Fitting a minibinder to a greasy, charged helical site

A site that mixes oily and charged side chains poses a double problem. A binder must cover the hydrocarbon closely enough to displace water, yet leave each nearby charge either solvated or paired. Our example is a periplasmic heavy metal sensor from a candidate division WOR-3 bacterium, whose helices present leucines, isoleucines and valines among arginines and glutamates. All structures and outcomes here come from computed models of the interface, and no affinity has been measured.

The target sequence is: MKKIIFLVLPILLLFAQEEFERKDPREIIERVRIYKLTEALDLSEEQAAKLFPHLKEMRKNEQEFQRQRMELLKDLKDLLNRKADESEIIKVLNRYQELQKKRMESQINEIEGIKKILTPEQQAKFLIFQEEFEQEIRELIKEVRSRHRFQPK

The starting binder, a 76-residue minibinder, is: SLLRLALLLAIAVIEAQESGEKDPQGVVKVANDFVKDVVRENNVSDDDKAVMRGMLKNAVGNLGLQADEEEFDSLV

Predicted structure:
């Protein structure tokens, strides 16, 4: 009980100190992820200072990929709706393929960056943590939905 | 446990936003019910309950939700 209060209280007090500004709930999830990751990997201050800007850039790159992917899928839907020529469809399919290739290359470079910061043991813990945290988020979504049905008024 | 509360609040806000619900009562209810479960499961002292209620009110406010103070008192 006492150790849990000391670990969590600073995070809740951070939430309490900004009464005039609305916080993005996705940013809160990321702050909890950062806290839990630091503890799970036993990161040094130096490692944390290098790792977290790198992870932020990785998240930004993934968001940009998803944005571009959704645009290409919308383009394909529009082409199919107006029964466009196959040559137009092929062009968008090639752009989708190239986007996925660029994502793969980016992910390889991102992994190499992590290897320069983390020990092999920490790298293994990082991979395990990412899966377990995503599982916790999915379980919490189920719990939220079981407690209240959200619907428009 | 309290980190789990922070995650639960954030997820409840996301669910409310995606559904189009404009009333914060659903988020407050989810959060308060979770706190009640923690209190029951851990035999929390009255002093610790008061601290948890204050943290909950502040966390809800910082997420940009306005809820009746009476709702917190009746649910926690």
């Amino acid at each position: 009980m006492k150790k849990i209060i000391f670990l969590v209280l600073p995070i809740l007090l951070l939430f309490a100190q900004e009464e005039f500004e609305r916080k993005d709930p996705r940013e809160i999830i990321e702050r909890v992820r950062i806290y839990k990751l630091t503890e799970a990997l036993d990161l040094s201050e130096e490692q944390a200072a290098k790792l977290f800007p790198h992870l932020k850039e990785m998240r930004k790159n993934e968001q940009e990929f998803q944005r571009q992917r959704m645009e290409l899928l919308k383009d394909l839907k529009d082409l199919l709706n107006r029964k466009a020529d196959e040559s137009e469809i092929i062009k968008v399919l090639n752009r989708y393929q190239e986007l996925q290739k660029k994502r793969m290359e980016s992910q390889i470079n991102e992994i190499e960056g992590i290897k320069k910061i983390l020990t092999p043991e920490q790298q293994a813990k990082f991979l395990i943590f990412q899966e377990e945290f995503e599982q916790e988020i999915r379980e919490l979504i189920k719990e939220v939905r079981s407690r209240h049905r959200f619907q428009p008024k | 446990s309290l980190l789990r509360l922070a995650l639960l609040l954030a997820i409840a806000v996301i669910e409310a936003q995606e559904s189009g619900e404009k009333d914060p009562q659903g988020v407050v209810k989810v959060a308060n019910d979770f706190v009640k479960d923690v209190v029951r499961e851990n035999n929390v002292s009255d002093d610790d309950k008061a601290v948890m209620r204050g943290m909950l009110k502040n966390a809800v406010g910082n997420l940009g939700l306005q809820a009746d103070e009476e709702e917190f008192d009746s649910l926690v």

The binder's first helix lays Leu7, Leu8 and Ile11 on a hydrophobic patch that includes the target's Ile137 and Leu140. Its second helix runs past the target's Arg147, and its third adds contacts on another side. Every mutation is in the binder, and each design is compared with the template, the best sequence up to that point.

The first design changes glutamate 21 to leucine, aspartate 37 to glutamate, asparagine 58 to aspartate and leucine 63 to alanine, and is predicted to bind less tightly than the template. In a binder loop, Glu21 hydrogen-bonds to the target's His148 and the backbone of Gln151, which leucine's side chain cannot do. Glu37 keeps its charge but loses the salt bridge to the target's Arg147, and Ala63 gives up packing on the target's Ile28. The pose shifts, and any of these losses could contribute.

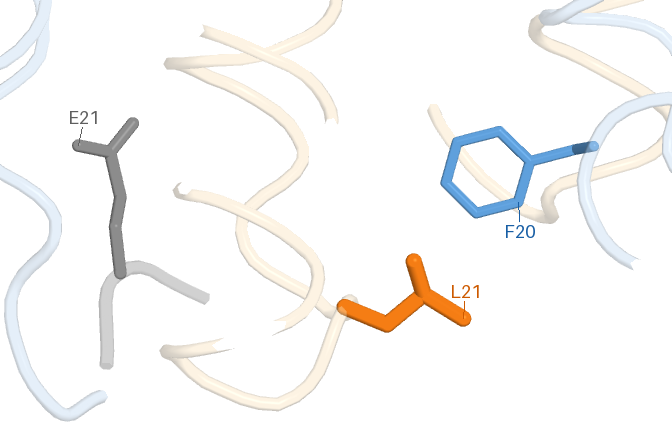
Glutamate 21 to leucine near the target's Phe20, with the old binder overlaid on the new pose, the old side chain gray, the new one orange and the target blue. Dashes in these pictures mark polar contacts in a single prediction; the discussion ignores those that don't recur across predictions.

Following glutamate 18 to aspartate and aspartate 33 to arginine, the modelled binding is weaker. Glu18, on the first helix, forms a salt bridge with the target's Arg26, whereas the shorter aspartate only grazes it. Arg33 finds the target's His148 and the backbone of Arg147, but the pose moves and the binder's Glu21 loses its hold. Preserving a charge need not preserve a salt bridge.

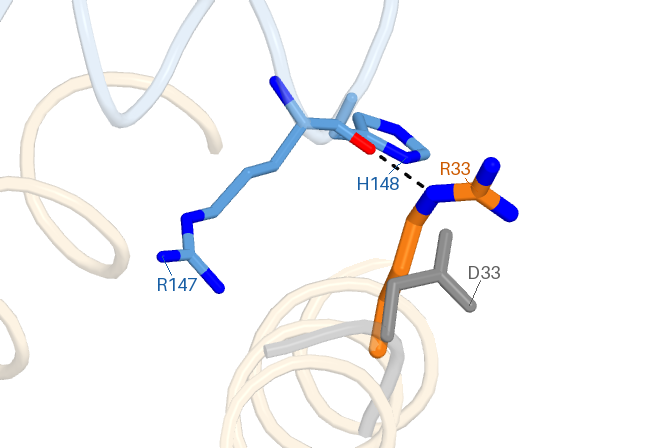
Aspartate 33 to arginine by the target's Arg147 and His148, with the old binder overlaid on the new pose.

The design with alanine 6 to threonine, leucine 7 to phenylalanine, isoleucine 14 to threonine and aspartate 37 to phenylalanine probably binds far worse, according to the prediction. No reliable complex emerges. The binder's Leu7 normally nestles among the target's Ile29, Val32, Phe133, Ile137 and Leu140, where a rigid ring may not fit. The design also puts a polar group at 14 and removes the acid facing the target's Arg147, so the cause is uncertain.

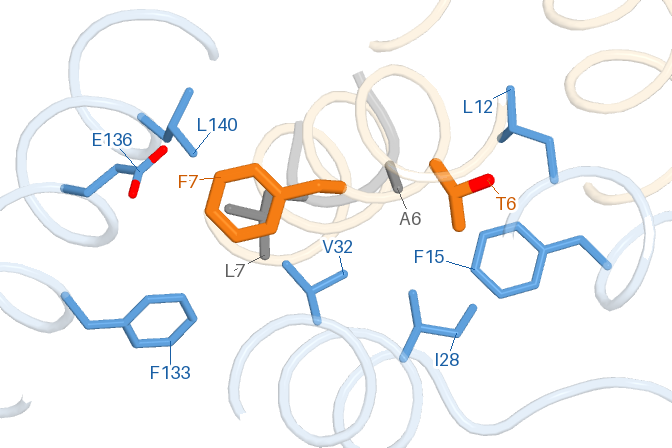
Leucine 7 to phenylalanine and alanine 6 to threonine, overlaid on the template's pose near the target's Ile28, Val32, Phe133 and Leu140.

With leucine 3 to methionine, alanine 10 to serine and glycine 54 to phenylalanine, predicted binding goes up. Flexible Met3 keeps contact with the target's Ile11, Tyr35 and Lys36 while trading Val8 for Val32. Ser10 still fits against the target's Pro25 and Ile29. On the third helix, Phe54 reaches the target's Leu12, where glycine had no lasting contact. Extra hydrophobic burial is a plausible explanation, and all three mutations enter the template.

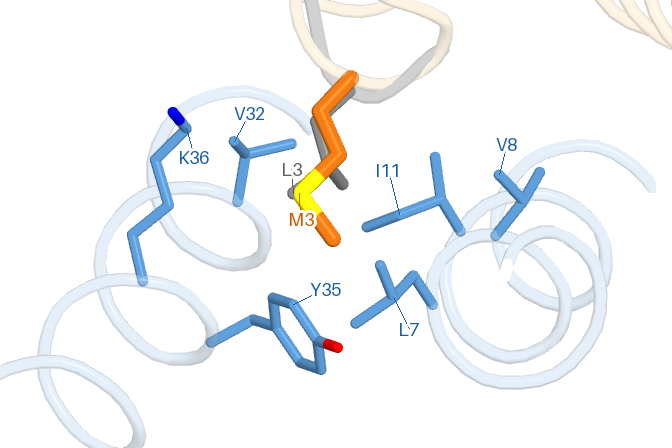
Leucine 3 to methionine among the target's Val8, Ile11, Val32, Tyr35 and Lys36.

With glutamate 15 to histidine and phenylalanine 34 to serine installed, the design is expected to be a superior binder. His15 gives up a salt bridge to the target's Arg145 but packs against that residue and Phe150. On the second helix, Ser34 hydrogen-bonds to the target's Arg147, which the phenylalanine hardly reached. A hydroxyl may suit this charged neighbor better than a ring does, although the two mutations are not tested apart. Both are carried forward.

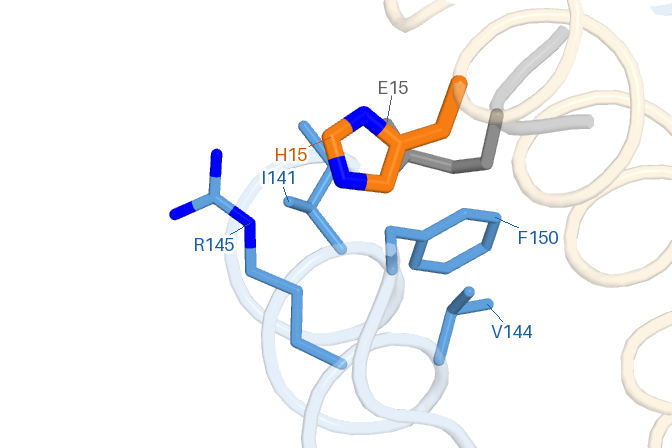
Glutamate 15 to histidine by the target's Ile141, Val144, Arg145 and Phe150.

Should valine 13 to glutamate, alanine 16 to isoleucine and glutamine 17 to proline be made, predicted recognition continues about unaltered. Glu13 rests on the target's Pro25 as valine did, and Ile16 adds packing on the target's Val144 and His148. Pro17 makes no lasting contact and removes a backbone hydrogen-bond donor from the first helix. Gains and costs may cancel, and the template stays.

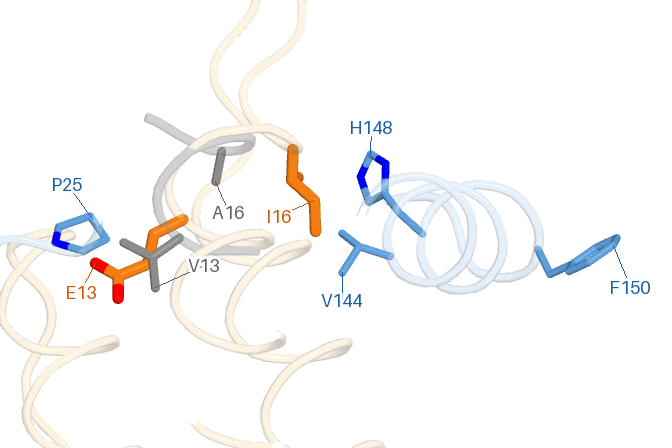
Alanine 16 to isoleucine and valine 13 to glutamate, with the target's Pro25, Val144, His148 and Phe150.

The design with alanine 6 to proline, glycine 26 to serine and asparagine 62 to aspartate is predicted to bind far less tightly, and has no dependable pose. In the template, Asn62 lies against the target's Arg22 and hydrogen-bonds to the backbone of Lys23. Aspartate lacks the amide's donor group, and proline may distort the first helix.

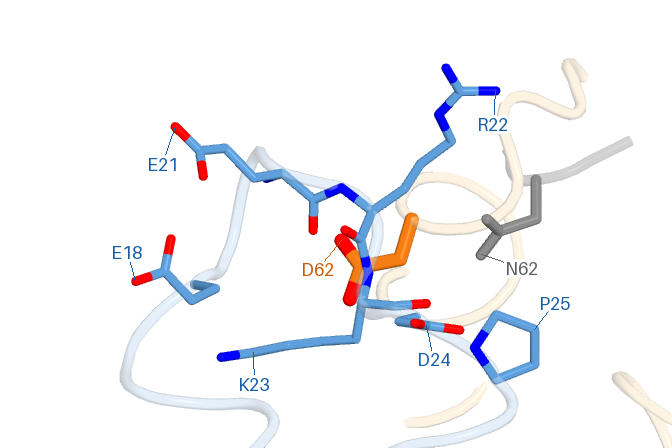
Asparagine 62 to aspartate, overlaid on the template's pose near the target's Arg22, Lys23 and Asp24.

Following glycine 61 to serine and glutamine 66 to glutamate, computed binding is far weaker, and the model cannot settle on a complex. Gly61 bonds to the target's Arg22 through its backbone, which serine also has, and the binder's Gln66 sits in a loop with no regular partner. The contacts do not explain this result.

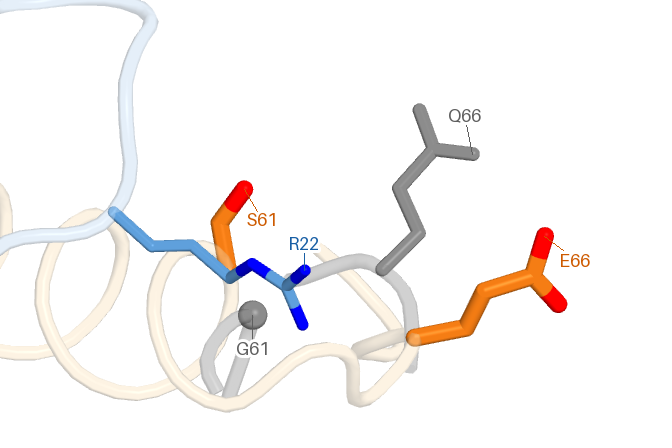
Glycine 61 to serine and glutamine 66 to glutamate, overlaid on the template's pose with the target's Arg22.

The design with methionine 3 to phenylalanine, serine 10 to alanine, valine 51 to alanine and asparagine 62 to glycine probably binds far worse, as modelled, with no trustworthy placement. Alanine has already served at 10, so suspicion falls elsewhere. Phe3 may crowd the target's Val32 and Tyr35, Ala51 offers less surface to the target's Leu12, and Gly62 has no side chain to lay on the target's Arg22.

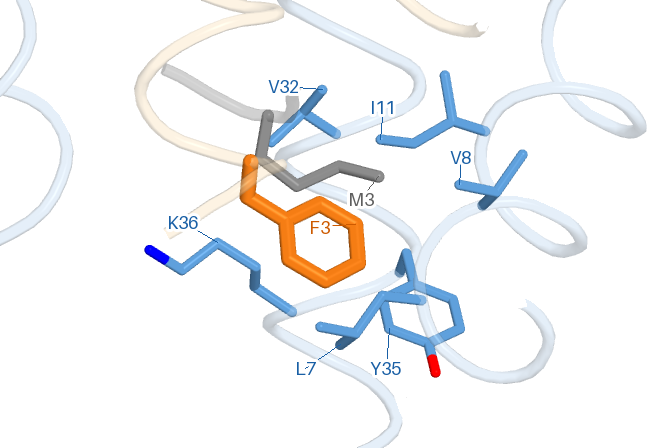
Methionine 3 to phenylalanine among the target's Ile11, Val32, Tyr35 and Lys36.

With leucine 2 to isoleucine, valine 27 to serine and glycine 61 to proline, predicted binding goes down sharply, and the pose becomes uncertain. The change opposite the target's Val8 is conservative, but Ser27 withdraws a nonpolar partner from the target's Phe150. Proline may also bend the third helix where its backbone meets the target's Arg22.

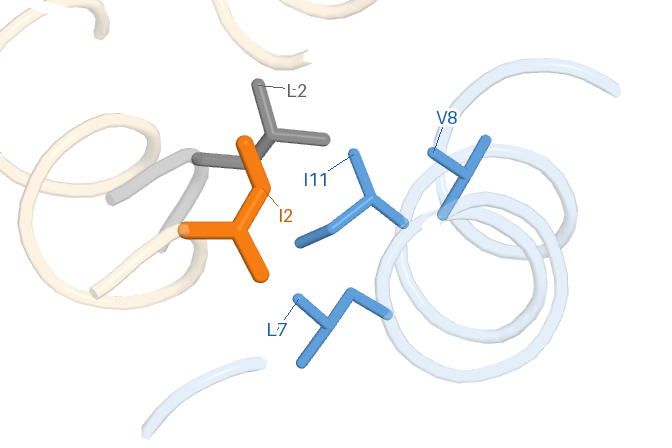
Leucine 2 to isoleucine near the target's Leu7, Val8 and Ile11.

With leucine 2 to serine, glycine 26 to asparagine and phenylalanine 54 to isoleucine installed, the design is expected to be a much inferior binder. No convincing complex is found. Ser2 offers little to the target's Val8, and Ile54 removes the ring that in this template lies on the target's Phe15. Asn26 adds bulk near the target's His148, where space may be short.

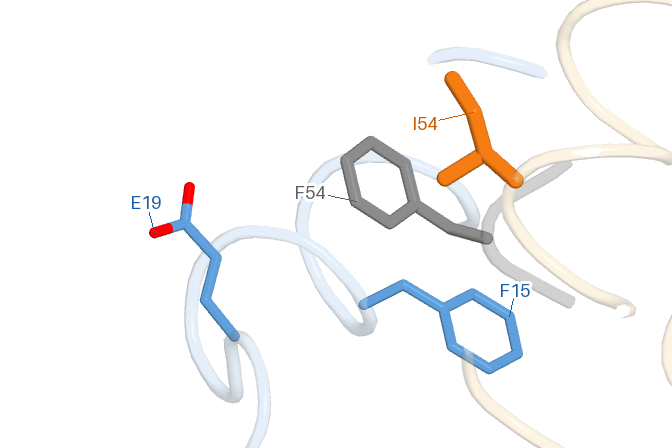
Phenylalanine 54 to isoleucine near the target's Phe15 and Glu19.

Should glutamate 21 to tryptophan, aspartate 37 to lysine, asparagine 62 to glutamate and glycine 64 to tyrosine be made, predicted recognition deteriorates severely, leaving no reliable pose. The residues that bond to the target's His148, Arg147 and Lys23 are all replaced at once. Lys37 also sets a positive charge against that arginine, which is likely to repel it.

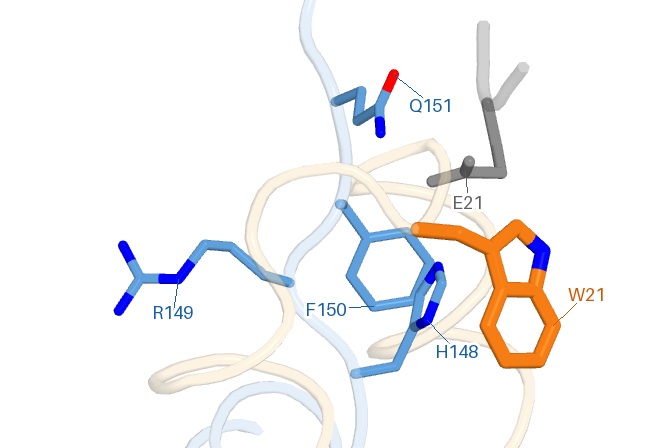
Glutamate 21 to tryptophan, overlaid on the template's pose beside the target's His148, Phe150 and Gln151.

The design with leucine 2 to aspartate and isoleucine 14 to asparagine is predicted to bind far less tightly, with no settled placement. Leu2 covers the target's Val8, and Ile14 lies on the target's Pro25 and Arg26. Both replacements are polar, so burying them would probably cost hydration for little return.

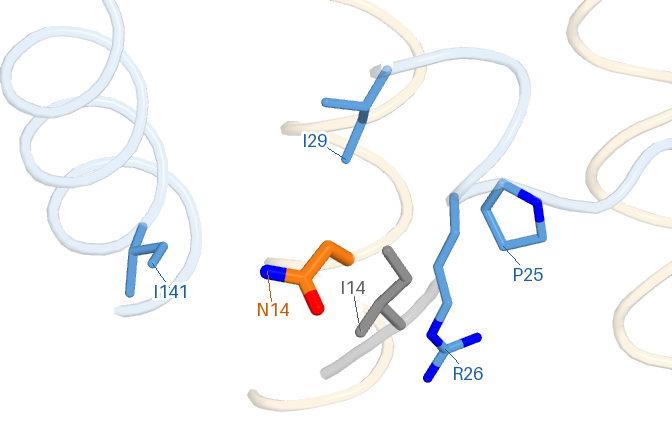
Isoleucine 14 to asparagine, overlaid on the template's pose near the target's Pro25, Arg26, Ile29 and Ile141.

Following glutamate 21 to lysine, aspartate 33 to phenylalanine and glycine 61 to glutamine, modelled binding is far weaker and the pose is in doubt. Lysine cannot accept a hydrogen bond from the target's His148 as glutamate can. Losing two acids also makes the binder more positive beside the target's Arg147 and Arg149, which may be unfavorable. The effect of Gln61 cannot be separated.

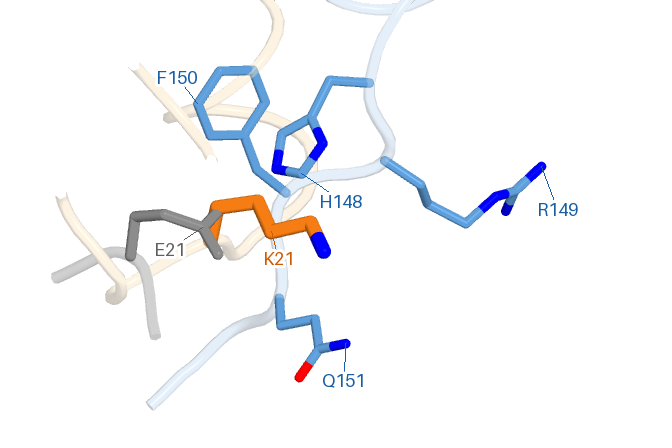
Glutamate 21 to lysine, overlaid on the template's pose beside the target's His148, Arg149 and Phe150.

The design with leucine 7 to arginine, leucine 8 to phenylalanine and asparagine 62 to tyrosine probably binds far worse, and the prediction yields no credible complex. Arg7 would put a charge into the hydrophobic hollow by the target's Phe133 and Ile137, a likely penalty. The rings add bulk where Leu8 meets the target's Leu140 and Val144, and where Asn62 meets the target's backbone.

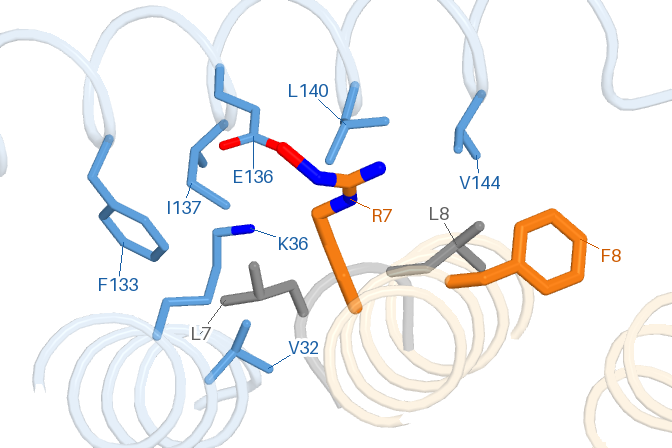
Leucine 7 to arginine and leucine 8 to phenylalanine, with the target's Val32, Phe133, Ile137, Leu140 and Val144.

With alanine 6 to glutamate, alanine 12 to valine, histidine 15 to glutamate and glycine 61 to serine, predicted binding goes up, and this design becomes the template. Glu6 packs on the target's Ile28, and Val12 presents a larger side chain to the target's Val144. Glu15 restores the salt bridge to the target's Arg145, which suggests that histidine was not essential to the earlier gain. Ser61 keeps the backbone bond to the target's Arg22 and adds packing. The same serine appeared in a much weaker prediction alongside Glu66, so a mutation must be judged in its context.

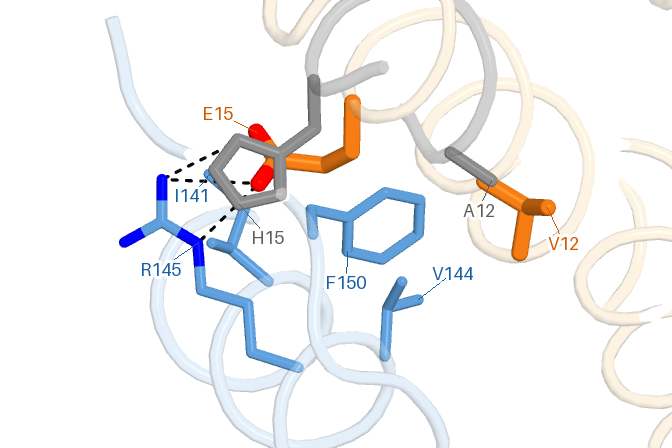
Histidine 15 to glutamate and alanine 12 to valine by the target's Ile141, Val144, Arg145 and Phe150.

This last template is the best design overall, with a confidently modelled interface and far better predicted binding than the start. It carries Met3, Glu6, Ser10, Val12, Ser34, Phe54 and Ser61.

Its sequence is: SLMRLELLLSIVVIEAQESGEKDPQGVVKVANDSVKDVVRENNVSDDDKAVMRFMLKNAVSNLGLQADEEEFDSLV

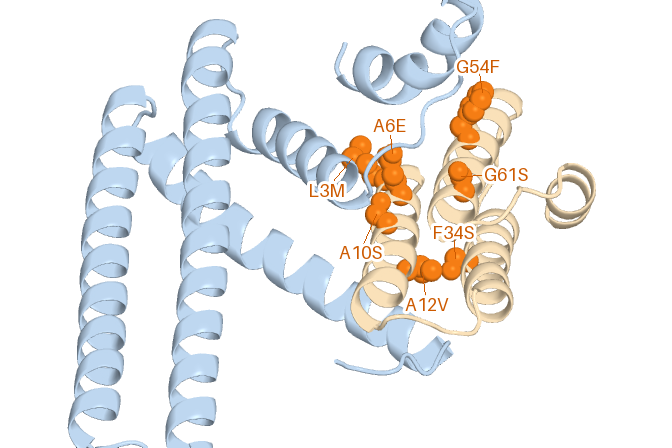
The whole final complex, with the target pale blue, the binder pale orange and side chains that differ from the start as orange spheres.

The predictions favor an aliphatic face on the binder's first helix. Leu7, Leu8, Ile11 and Val12 cover the target's patch from Ile29 and Val32 across to Ile137, Leu140 and Val144. At the ends of that face, flexible Met3 meets the target's Tyr35 and Ile14 meets its Pro25, with a small residue at binder position 10 in between.

Around this core, the models favor acids of suitable reach: the binder's Glu18 for the target's Arg26, Asp37 for Arg147, Glu21 for His148, and Glu15 for Arg145, where histidine is also tolerated. The binder's Ser34 adds a hydroxyl for the target's Arg147, its Val27 covers the target's Phe150, and its Ser61 and Asn62 hold the target's loop at Arg22 and Lys23.

The predictions argue against a ring or charge at binder position 7, polar residues at 2 and 14, positive charges facing the target's arginine-rich end, and replacing Glu21 or Asn62. Because every design combines mutations, these preferences are inferences from groups of changes.